User: The target is Replicative helicase inhibitor G39P N-terminal domain-containing protein.

Target sequence: MTDYHQTAALALAKCAAYDPWFPKASQAIVDSWAEQIARYELQPPDVLAGVAKMYAENGSGFRPLPKDLTDAARAVRRDRTERESDAERRAREDRRDADLDRRAELAQLVDSLARSKAIDHE

Starting minibinder: MSKEESKEIALKVLEVLSNGASFDDLVEVIRNSPSKEMRRAYFTQFRLFYEGGIDEDDPEFARLRAAADA

Co-folded model of the target and the binder:
């Protein structure tokens, strides 16, 4: 089970590592970030990658709010799950194409047999 | 682990890491924890924080792991 308070604490600590001017977080801030992280059931690796993403995309004067973090972490998660889904979709399409090729080959064989036996085809 | 213990870990991790703690400081946090479960939880949080930035074979991680397993 994901501990969202611990995840929020890691996220805020990571922000402080990127920004030496980052304000000291209170327990109220930890609770607020934990609530938002929990809302989307975000897991620690995606959350920490989300922190890195926000600081890579924003410069001077940036001060993240919970939405900035959850938007970034959700984007990280979405990108990862989309790559997995595309691979699964591709695998299904490859199986379908192989089945169609086999059926086309069988149909050709049947038609060839029908022609050699002079079977009328309407 | 209780909700109170879980919140205690969260706040301590935030305090220690935000203040630029050395690995000696992190070892001490783990050693001062009263239960094996809490010590393992601290190790997990510190590992997550540094994941990708330090080699898994780094002696500092070995020190943290040893403190958690003690």
């Amino acid at each position: 089970m994901t501990d969202y308070h611990q995840t929020a604490a890691l996220a805020l600590a990571k922000c402080a590592a990127y920004d030496p001017w980052f304000p000291k977080a209170s327990q109220a801030i930890v609770d607020s970030w934990a609530e938002q992280i929990a809302r989307y059931e975000l897991q620690p690796p995606d959350v920490l990658a989300g922190v890195a993403k926000m600081y890579a995309e924003n410069g001077s004067g940036f001060r993240p709010l919970p939405k900035d973090l959850t938007d970034a972490a959700r984007a990280v998660r979405r990108d990862r799950t989309e790559r997995e889904s595309d691979a699964e979709r591709r695998a299904r399409e490859d199986r379908r194409d192989a089945d169609l090729d086999r059926r086309a080959e069988l149909a050709q064989l049947v038609d060839s047999l029908a022609r050699s036996k002079a079977i009328d085809h309407e | 682990m209780s909700k109170e213990e879980s919140k205690e870990i969260a706040l301590k991790v935030l305090e220690v890491l935000s203040n630029g703690a050395s690995f000696d400081d992190l070892v001490e946090v783990i050693r001062n924890s009263p239960s094996k479960e809490m010590r393992r939880a601290y190790f997990t949080q510190f590992r997550l924080f540094y994941e990708g930035g330090i080699d898994e074979d780094d002696p500092e991680f070995a020190r943290l792991r040893a403190a958690a397993d003690a």

Advisor: All structures here, and all gains or losses in binding, are computed rather than measured.

User: The first design mutates the binder with A10->G and L48->E. A10 in helix 1 rests against target H5 and Q6, and L48 in helix 3 against target L10 and P44. Is this a weaker or stronger partner?

Advisor: Weaker, the prediction suggests, so the start remains the parent. E48 keeps the same neighbors, but G10 only grazes target Q6 and A9, and hydrogen bonds to target D3 and K14 disappear. Glycine may loosen the helix, and a charge may suit those nonpolar neighbors poorly.

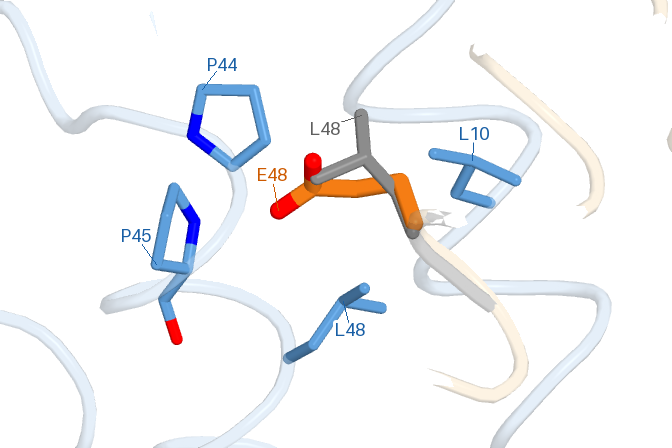
L48->E near target L10 and P44, with the old binder laid onto the new pose; old side chains are gray, new ones orange and target residues blue. Each close-up shows one of several predicted models, with close polar atoms joined by dashes; only those that persist from model to model count as bonds in the text.

User: Next are K7->Y, S18->L, Q45->T and F49->W. K7 touches target H5, and S18 skims target A13 and A16. Q45 hydrogen-bonds to target Q6 and meets L10, while F49 covers target L10, A13 and K14. Is this predicted to be the better binder?

Advisor: No, it is predicted to be much worse. Y7 adds a hydrogen bond to target D31, and T45 keeps the one to target Q6. W49 retains its neighbors but loses a backbone hydrogen bond with target K14. The larger ring may fit awkwardly, though no mutation is isolated.

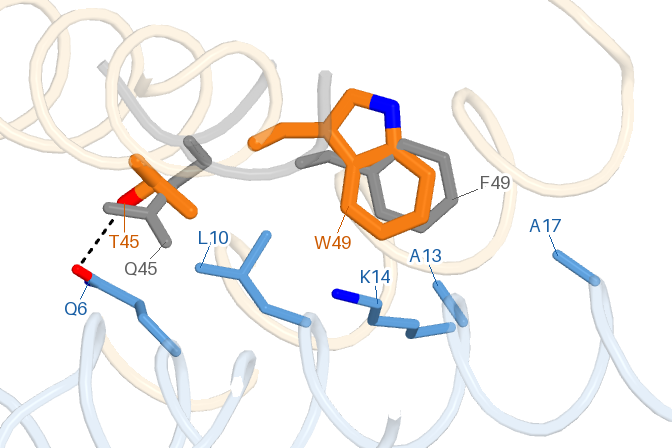
F49->W and Q45->T beside target Q6, L10, A13 and K14.

User: Binder S6 hydrogen-bonds to target D3 and Q6, and S18 lies at the edge of target A13 and A16. With S6->N and S18->P, does it still hold on as well?

Advisor: No, its predicted hold is far weaker. N6 still bonds to both partners and P18 sits closer to the alanines, but binder L17 leaves target A13. Proline cannot donate a backbone hydrogen bond, so it may distort helix 1.

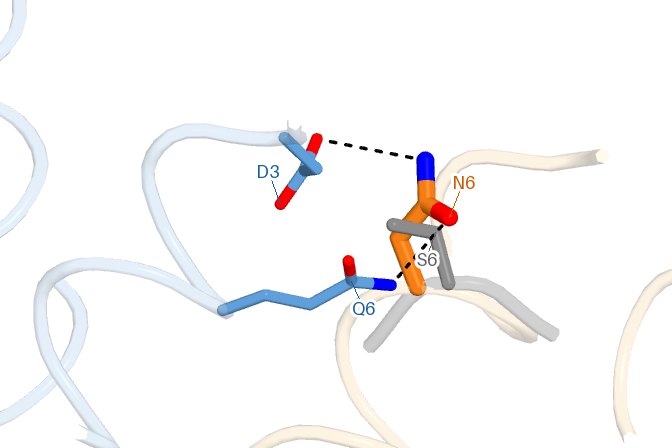
S6->N with target D3 and Q6.

User: Do S6->V and L14->G improve recognition? S6 bonds to target D3 and Q6, and L14 lies against target A9, L12 and A13.

Advisor: No, predicted recognition worsens sharply, and the model cannot place the binder reliably. Valine lacks serine's hydroxyl, while glycine removes a nonpolar contact and tends to destabilize helices. Either could be responsible.

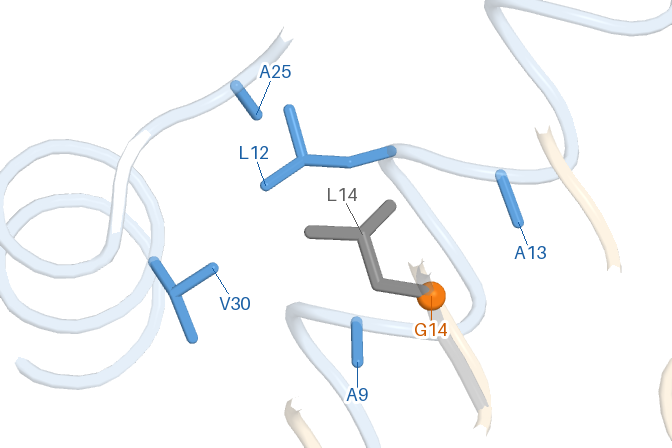
L14->G near target A9, L12 and A13, with the variant laid onto the parent's pose.

User: Consider S6->Q, L14->N, L17->F and L48->Q. S6 bonds to target D3 and Q6, and the leucines meet target A9, L12 and A13 (L14), A13 (L17), and L10 and P44 (L48). Does this design lose affinity?

Advisor: Yes, a large loss is predicted. Position 6 no longer bonds to target D3, F17 hardly reaches target A13, and Q48 leaves target L10. N14 bonds to the backbone of target A9 but gives up L12 and A13. The combined loss of close contacts probably outweighs that bond.

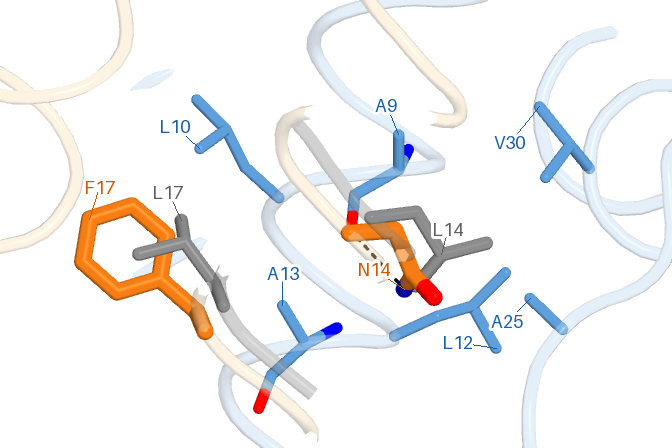
L14->N and L17->F near target A9, L12 and A13.

User: Can I order L14->A, E15->Q, S18->G and N19->A without worrying about losing binding? L14 meets target A9, L12 and A13, S18 skims target A13 and A16, and E15 and N19 have no lasting contact.

Advisor: Binding is predicted to improve, and this becomes the parent. Q15 lies against target K24 and A25 and hydrogen-bonds to the A25 backbone. A14 touches only target A9, while G18 and A19 contribute little directly. Binder L11 gains target S26 and V13 gains target A9, although contacts with target P44 and K14 are reduced. The small, helix-friendly alanine at 14 may let helix 1 settle closer, but the four mutations share the credit.

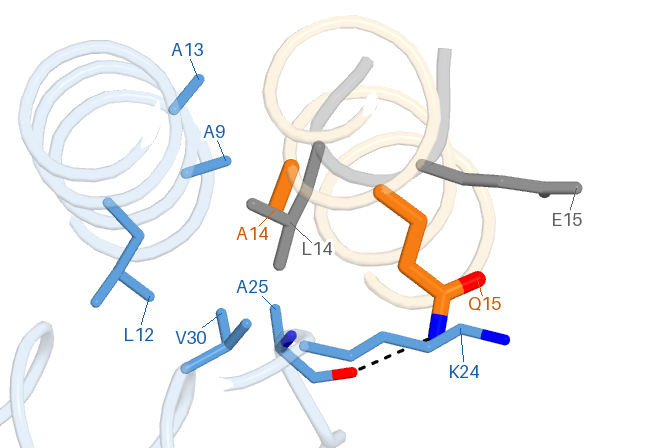
L14->A and E15->Q with target A9, A13, K24 and A25.

User: On that parent come K3->S, A10->L, L17->F and Q45->R. K3 has no stable partner, A10 touches target H5 and Q6, L17 target A13, and Q45 target Q6 and L10. Weaker or stronger?

Advisor: Much weaker by prediction, with no dependable arrangement of the complex. Three contact residues grow at once, so crowding is plausible, particularly where leucine replaces the small A10.

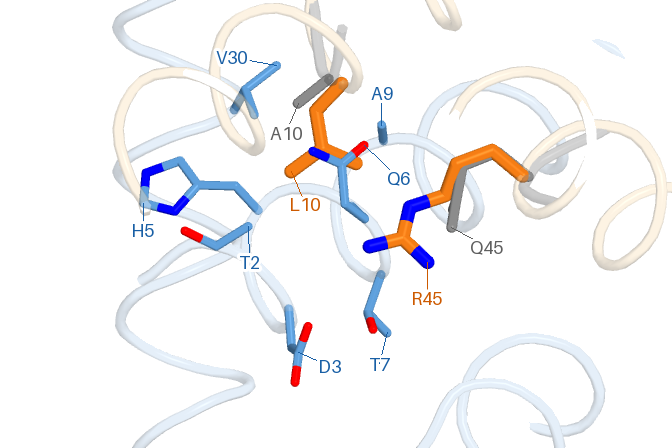
A10->L and Q45->R near target H5, Q6 and A9, with the variant laid onto the parent's pose.

User: Is the design with A10->Y and A14->D predicted to bind better? A10 sits against target H5 and Q6, and A14 against target A9.

Advisor: No, it is predicted to be far worse, and its position on the target is uncertain. Tyrosine probably needs more room than alanine leaves, and aspartate would bring a charge to a nonpolar patch.

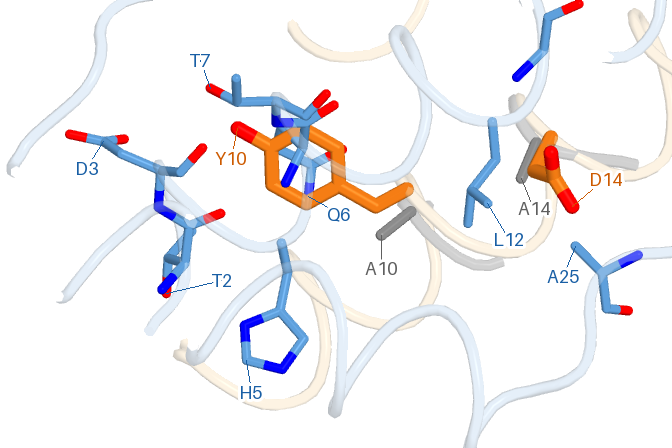
A10->Y and A14->D near target H5, Q6, L12 and A13, with the variant laid onto the parent's pose.

User: In helix 3, T44 makes no regular contact and Q45 leans on target Q6 and L10. With T44->R and Q45->L, does the binder hold on as well?

Advisor: Yes, and even better in the model, so both mutations carry forward. R44 hydrogen-bonds to target Q6, and L45 contacts target Q6 and L10. Binder S6 loses its backbone bond with Q6 but keeps its side-chain bonds. The pair seems to divide the work, with arginine serving the polar glutamine and leucine the nonpolar surface.

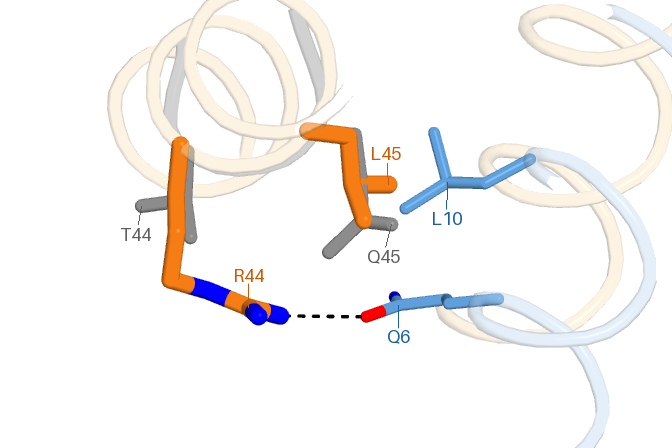
Q45->L and T44->R with target Q6 and L10.

User: Do L48->Q and G53->T improve recognition? Binder L48 now touches only target L10, and G53, in a loop, has no consistent contact.

Advisor: Yes, predicted recognition improves, making this the parent. Q48 still lies against target L10, T53 brushes target K14, and binder F49 regains its backbone hydrogen bond with K14. The end of helix 3 may be better seated, although such small contact changes explain little. L48->Q also appears in an earlier, weaker design, so its company seems to matter.

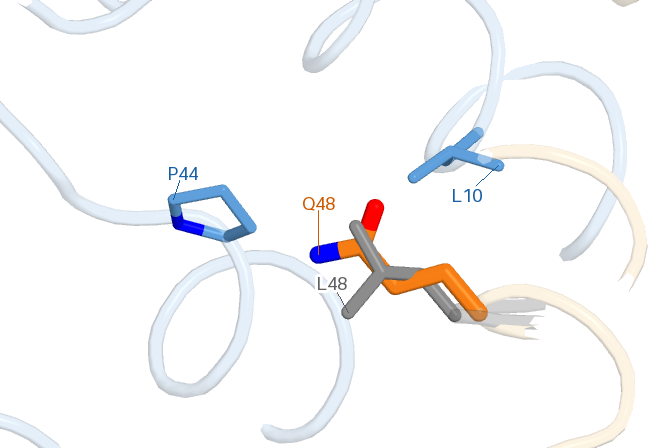
L48->Q with target L10 and P44.

User: Does the design with K7->V and L11->W lose affinity? K7 touches target H5, and L11 touches target S26 and Q27.

Advisor: Yes, predicted affinity falls steeply. V7 keeps target H5, but W11 reaches only target Q27, and binder Q15 loses target K24 and A25 entirely. The bulky ring may push helix 1 away from that target loop.

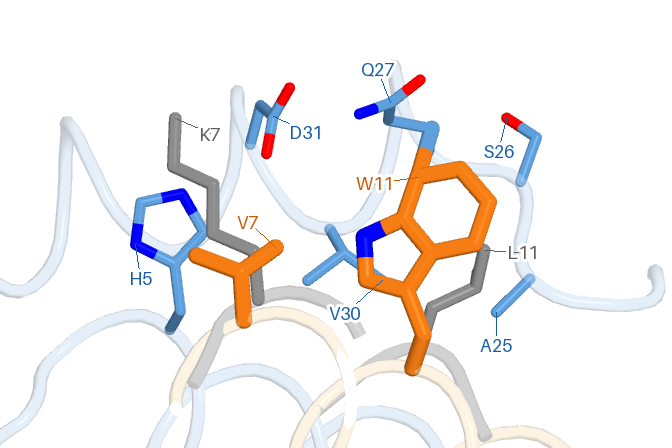
L11->W and K7->V near target H5, A25, S26 and Q27.

User: Can I order A10->T and L11->Y without losing binding? The parent's A10 meets target H5 and Q6, and its L11 meets target S26 and Q27.

Advisor: No, predicted binding drops. T10 keeps both neighbors, but Y11 only skims target A25, S26 and Q27. Binder S6 loses its bond to target Q6, K7 leaves target H5, and V13 leaves target A9. Helix 3 gains some contact, but the larger residues appear to unseat helix 1.

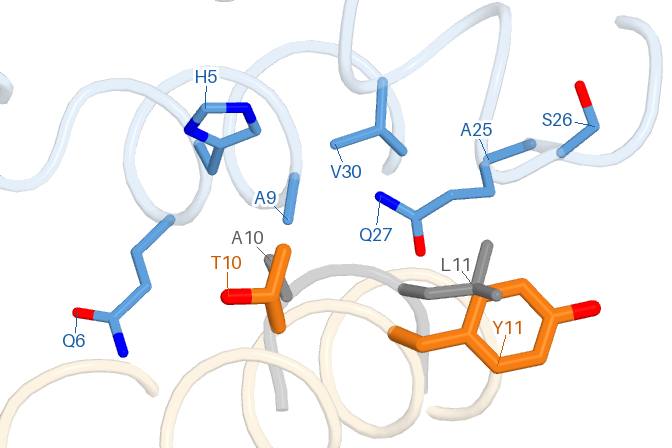
A10->T and L11->Y near target H5, Q6, S26 and Q27.

User: L45->F and F49->L swap two side chains. L45 contacts target Q6 and L10, while F49 contacts target A13 and K14 and makes the backbone bond. Is this a weaker or stronger partner?

Advisor: Far weaker, the prediction indicates, and no trustworthy complex emerges. The composition is unchanged, so shape probably matters: the ring may crowd position 45, or leucine may underfill position 49.

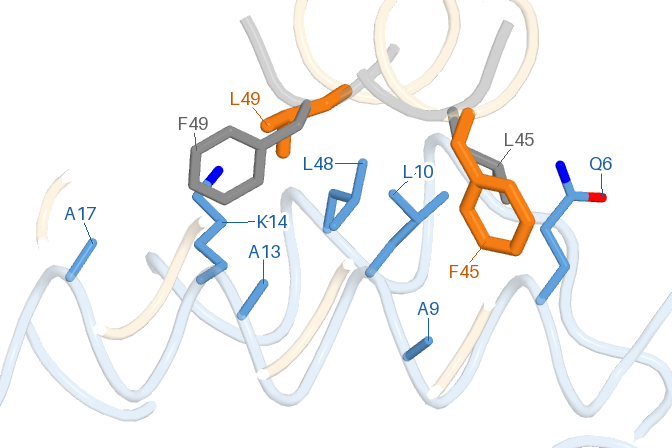
F49->L and L45->F near target Q6, L10, A13 and K14.

User: Now take S6->N, L11->Y, V13->I and L17->I. S6 bonds to target D3 and Q6, L11 meets target S26 and Q27, V13 target A9, and L17 target A13. Is this predicted to bind better?

Advisor: No, predicted worse. The isoleucines keep their partners, but N6 touches target D3 without bonding to it. Y11 reaches target Q27 and V30 and hydrogen-bonds to D31, while binder Q15 loses target K24 and A25. As with tryptophan, a ring at 11 may cost more at that loop than it gains elsewhere.

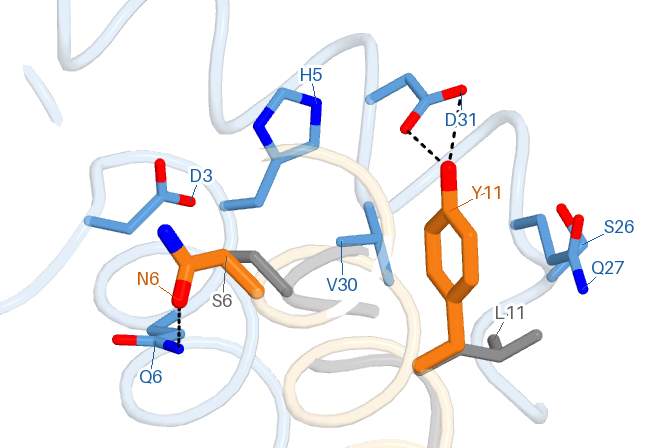
L11->Y and S6->N with target D3, Q6, Q27, V30 and D31.

User: With L11->T and Q48->V, does it still hold on as well? L11 rests on target S26 and Q27, and Q48 on target L10.

Advisor: No, it is expected to hold less well. Both new residues keep those neighbors, yet binder Q15 leaves target K24, and the bonds from S6 to target Q6 and F49 to target K14 vanish. Threonine and valine branch near the backbone and favor helices less, which may shift the fit.

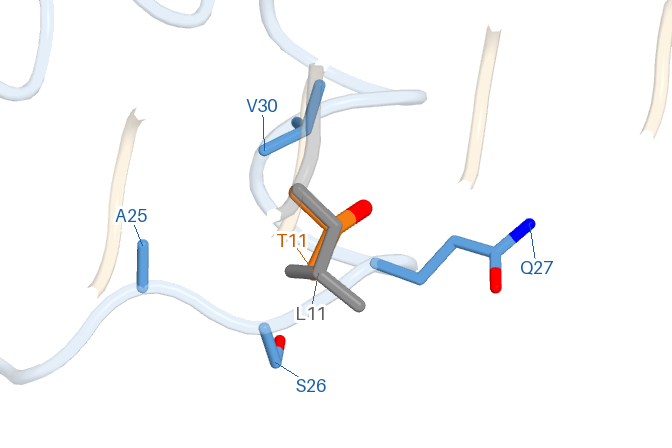
L11->T near target A25, S26 and Q27.

User: Do A10->Y and A14->D improve recognition on the current parent? The alanines still face target H5 and Q6, and target A9, respectively.

Advisor: No, predicted recognition is again far worse, without a credible placement. The intervening mutations in and after helix 3 do not rescue what is likely excess bulk, a misplaced charge, or both.

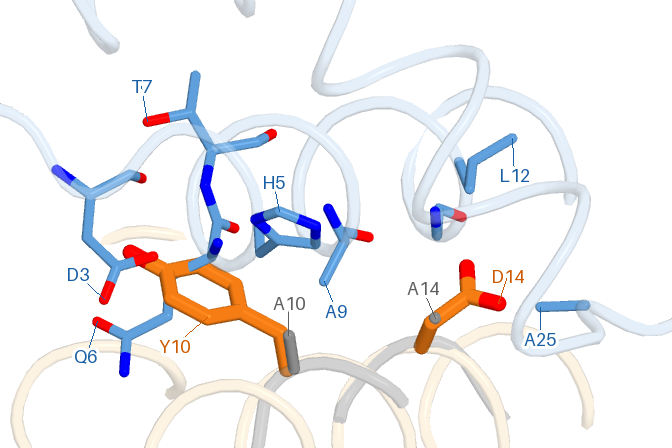
A10->Y and A14->D near target H5, Q6, A9 and A13, with the variant laid onto the parent's pose.

User: Does the design with L45->I and F49->I lose affinity? L45 lies against target Q6 and L10, and F49 against target A13 and K14.

Advisor: Yes, the predicted loss is large, and the model settles on no clear binding position. Both residues remain hydrophobic, so that alone seems insufficient. Isoleucine cannot reproduce a flat ring, and it branches earlier than leucine.

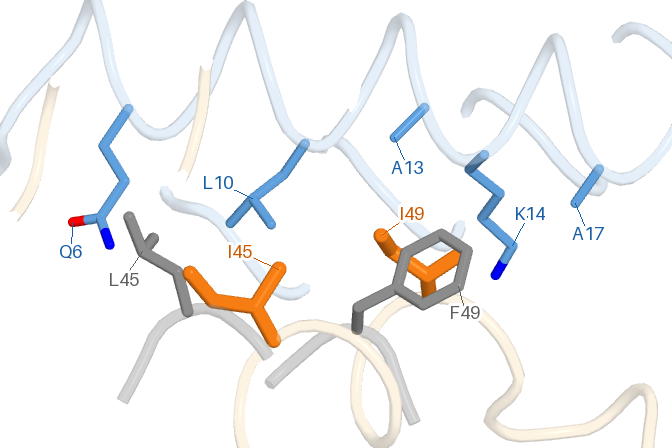
F49->I and L45->I near target Q6, L10, A13 and K14.

User: Can I order S6->D and L11->K without losing binding? S6 hydrogen-bonds to target D3 and Q6, and L11 touches target S26 and Q27.

Advisor: No, binding is predicted to drop sharply. K11 keeps leucine's neighbors, but D6 loses serine's bonds and puts a negative charge beside target D3. Repulsion is a likely contributor. Binder A10 also leaves target Q6, and F49 loses its bond with target K14.

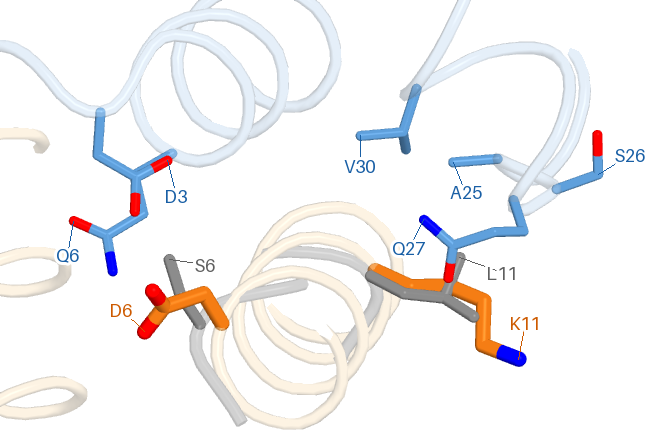
L11->K and S6->D near target D3, Q6, S26 and Q27.

User: What about I9->R, Q15->A, L17->F and T53->I? I9 grazes target Q6, Q15 engages target K24 and A25, L17 meets target A13, and T53 brushes target K14. Weaker or stronger?

Advisor: Much weaker in the prediction, with no convincing bound structure. Alanine cannot make Q15's hydrogen bond, and every design containing F17 fares badly, but the four effects cannot be separated.

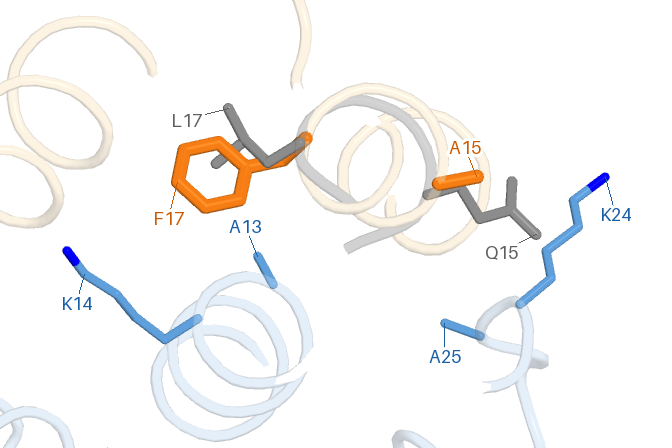
L17->F and Q15->A near target A13, K14, K24 and A25, with the variant laid onto the parent's pose.

User: Which design is best overall?

Advisor: The one carrying L14->A, E15->Q, S18->G, N19->A, T44->R, Q45->L, L48->Q and G53->T. It is predicted to bind far better than the start, with a confidently modelled interface.

Final sequence: MSKEESKEIALKVAQVLGAGASFDDLVEVIRNSPSKEMRRAYFRLFRQFYEGTIDEDDPEFARLRAAADA

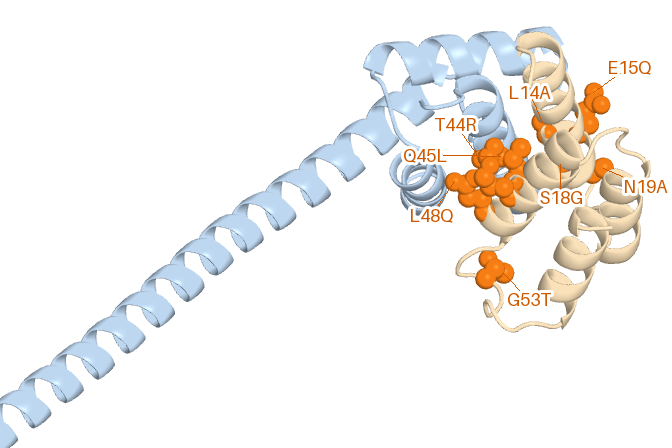
The final complex, with the target pale blue, the binder pale orange, and side chains that differ from the start as orange spheres.

User: What does this target want from a binder?

Advisor: The predictions favor a close fit from binder helices 1 and 3, though all mutations come in groups, so single-position preferences are inferences. Helix 1 does best with serine at 6 bonding to target D3 and Q6, and alanines at 10 and 14 against target H5, Q6 and A9. Leucine at 11 and glutamine at 15 engage the target from K24 to Q27, while K7, V13 and L17 meet target H5, A9 and A13.

In helix 3, the predictions favor arginine at 44 bonding to target Q6, leucine at 45 and glutamine at 48 against target L10, and phenylalanine at 49 over target A13 and K14.

They argue against acidic residues at binder positions 6 and 14, larger side chains at 10, rings at 11 and 17, glycine at 10 or 14, proline at 18, and replacing F49, even with another hydrophobic residue.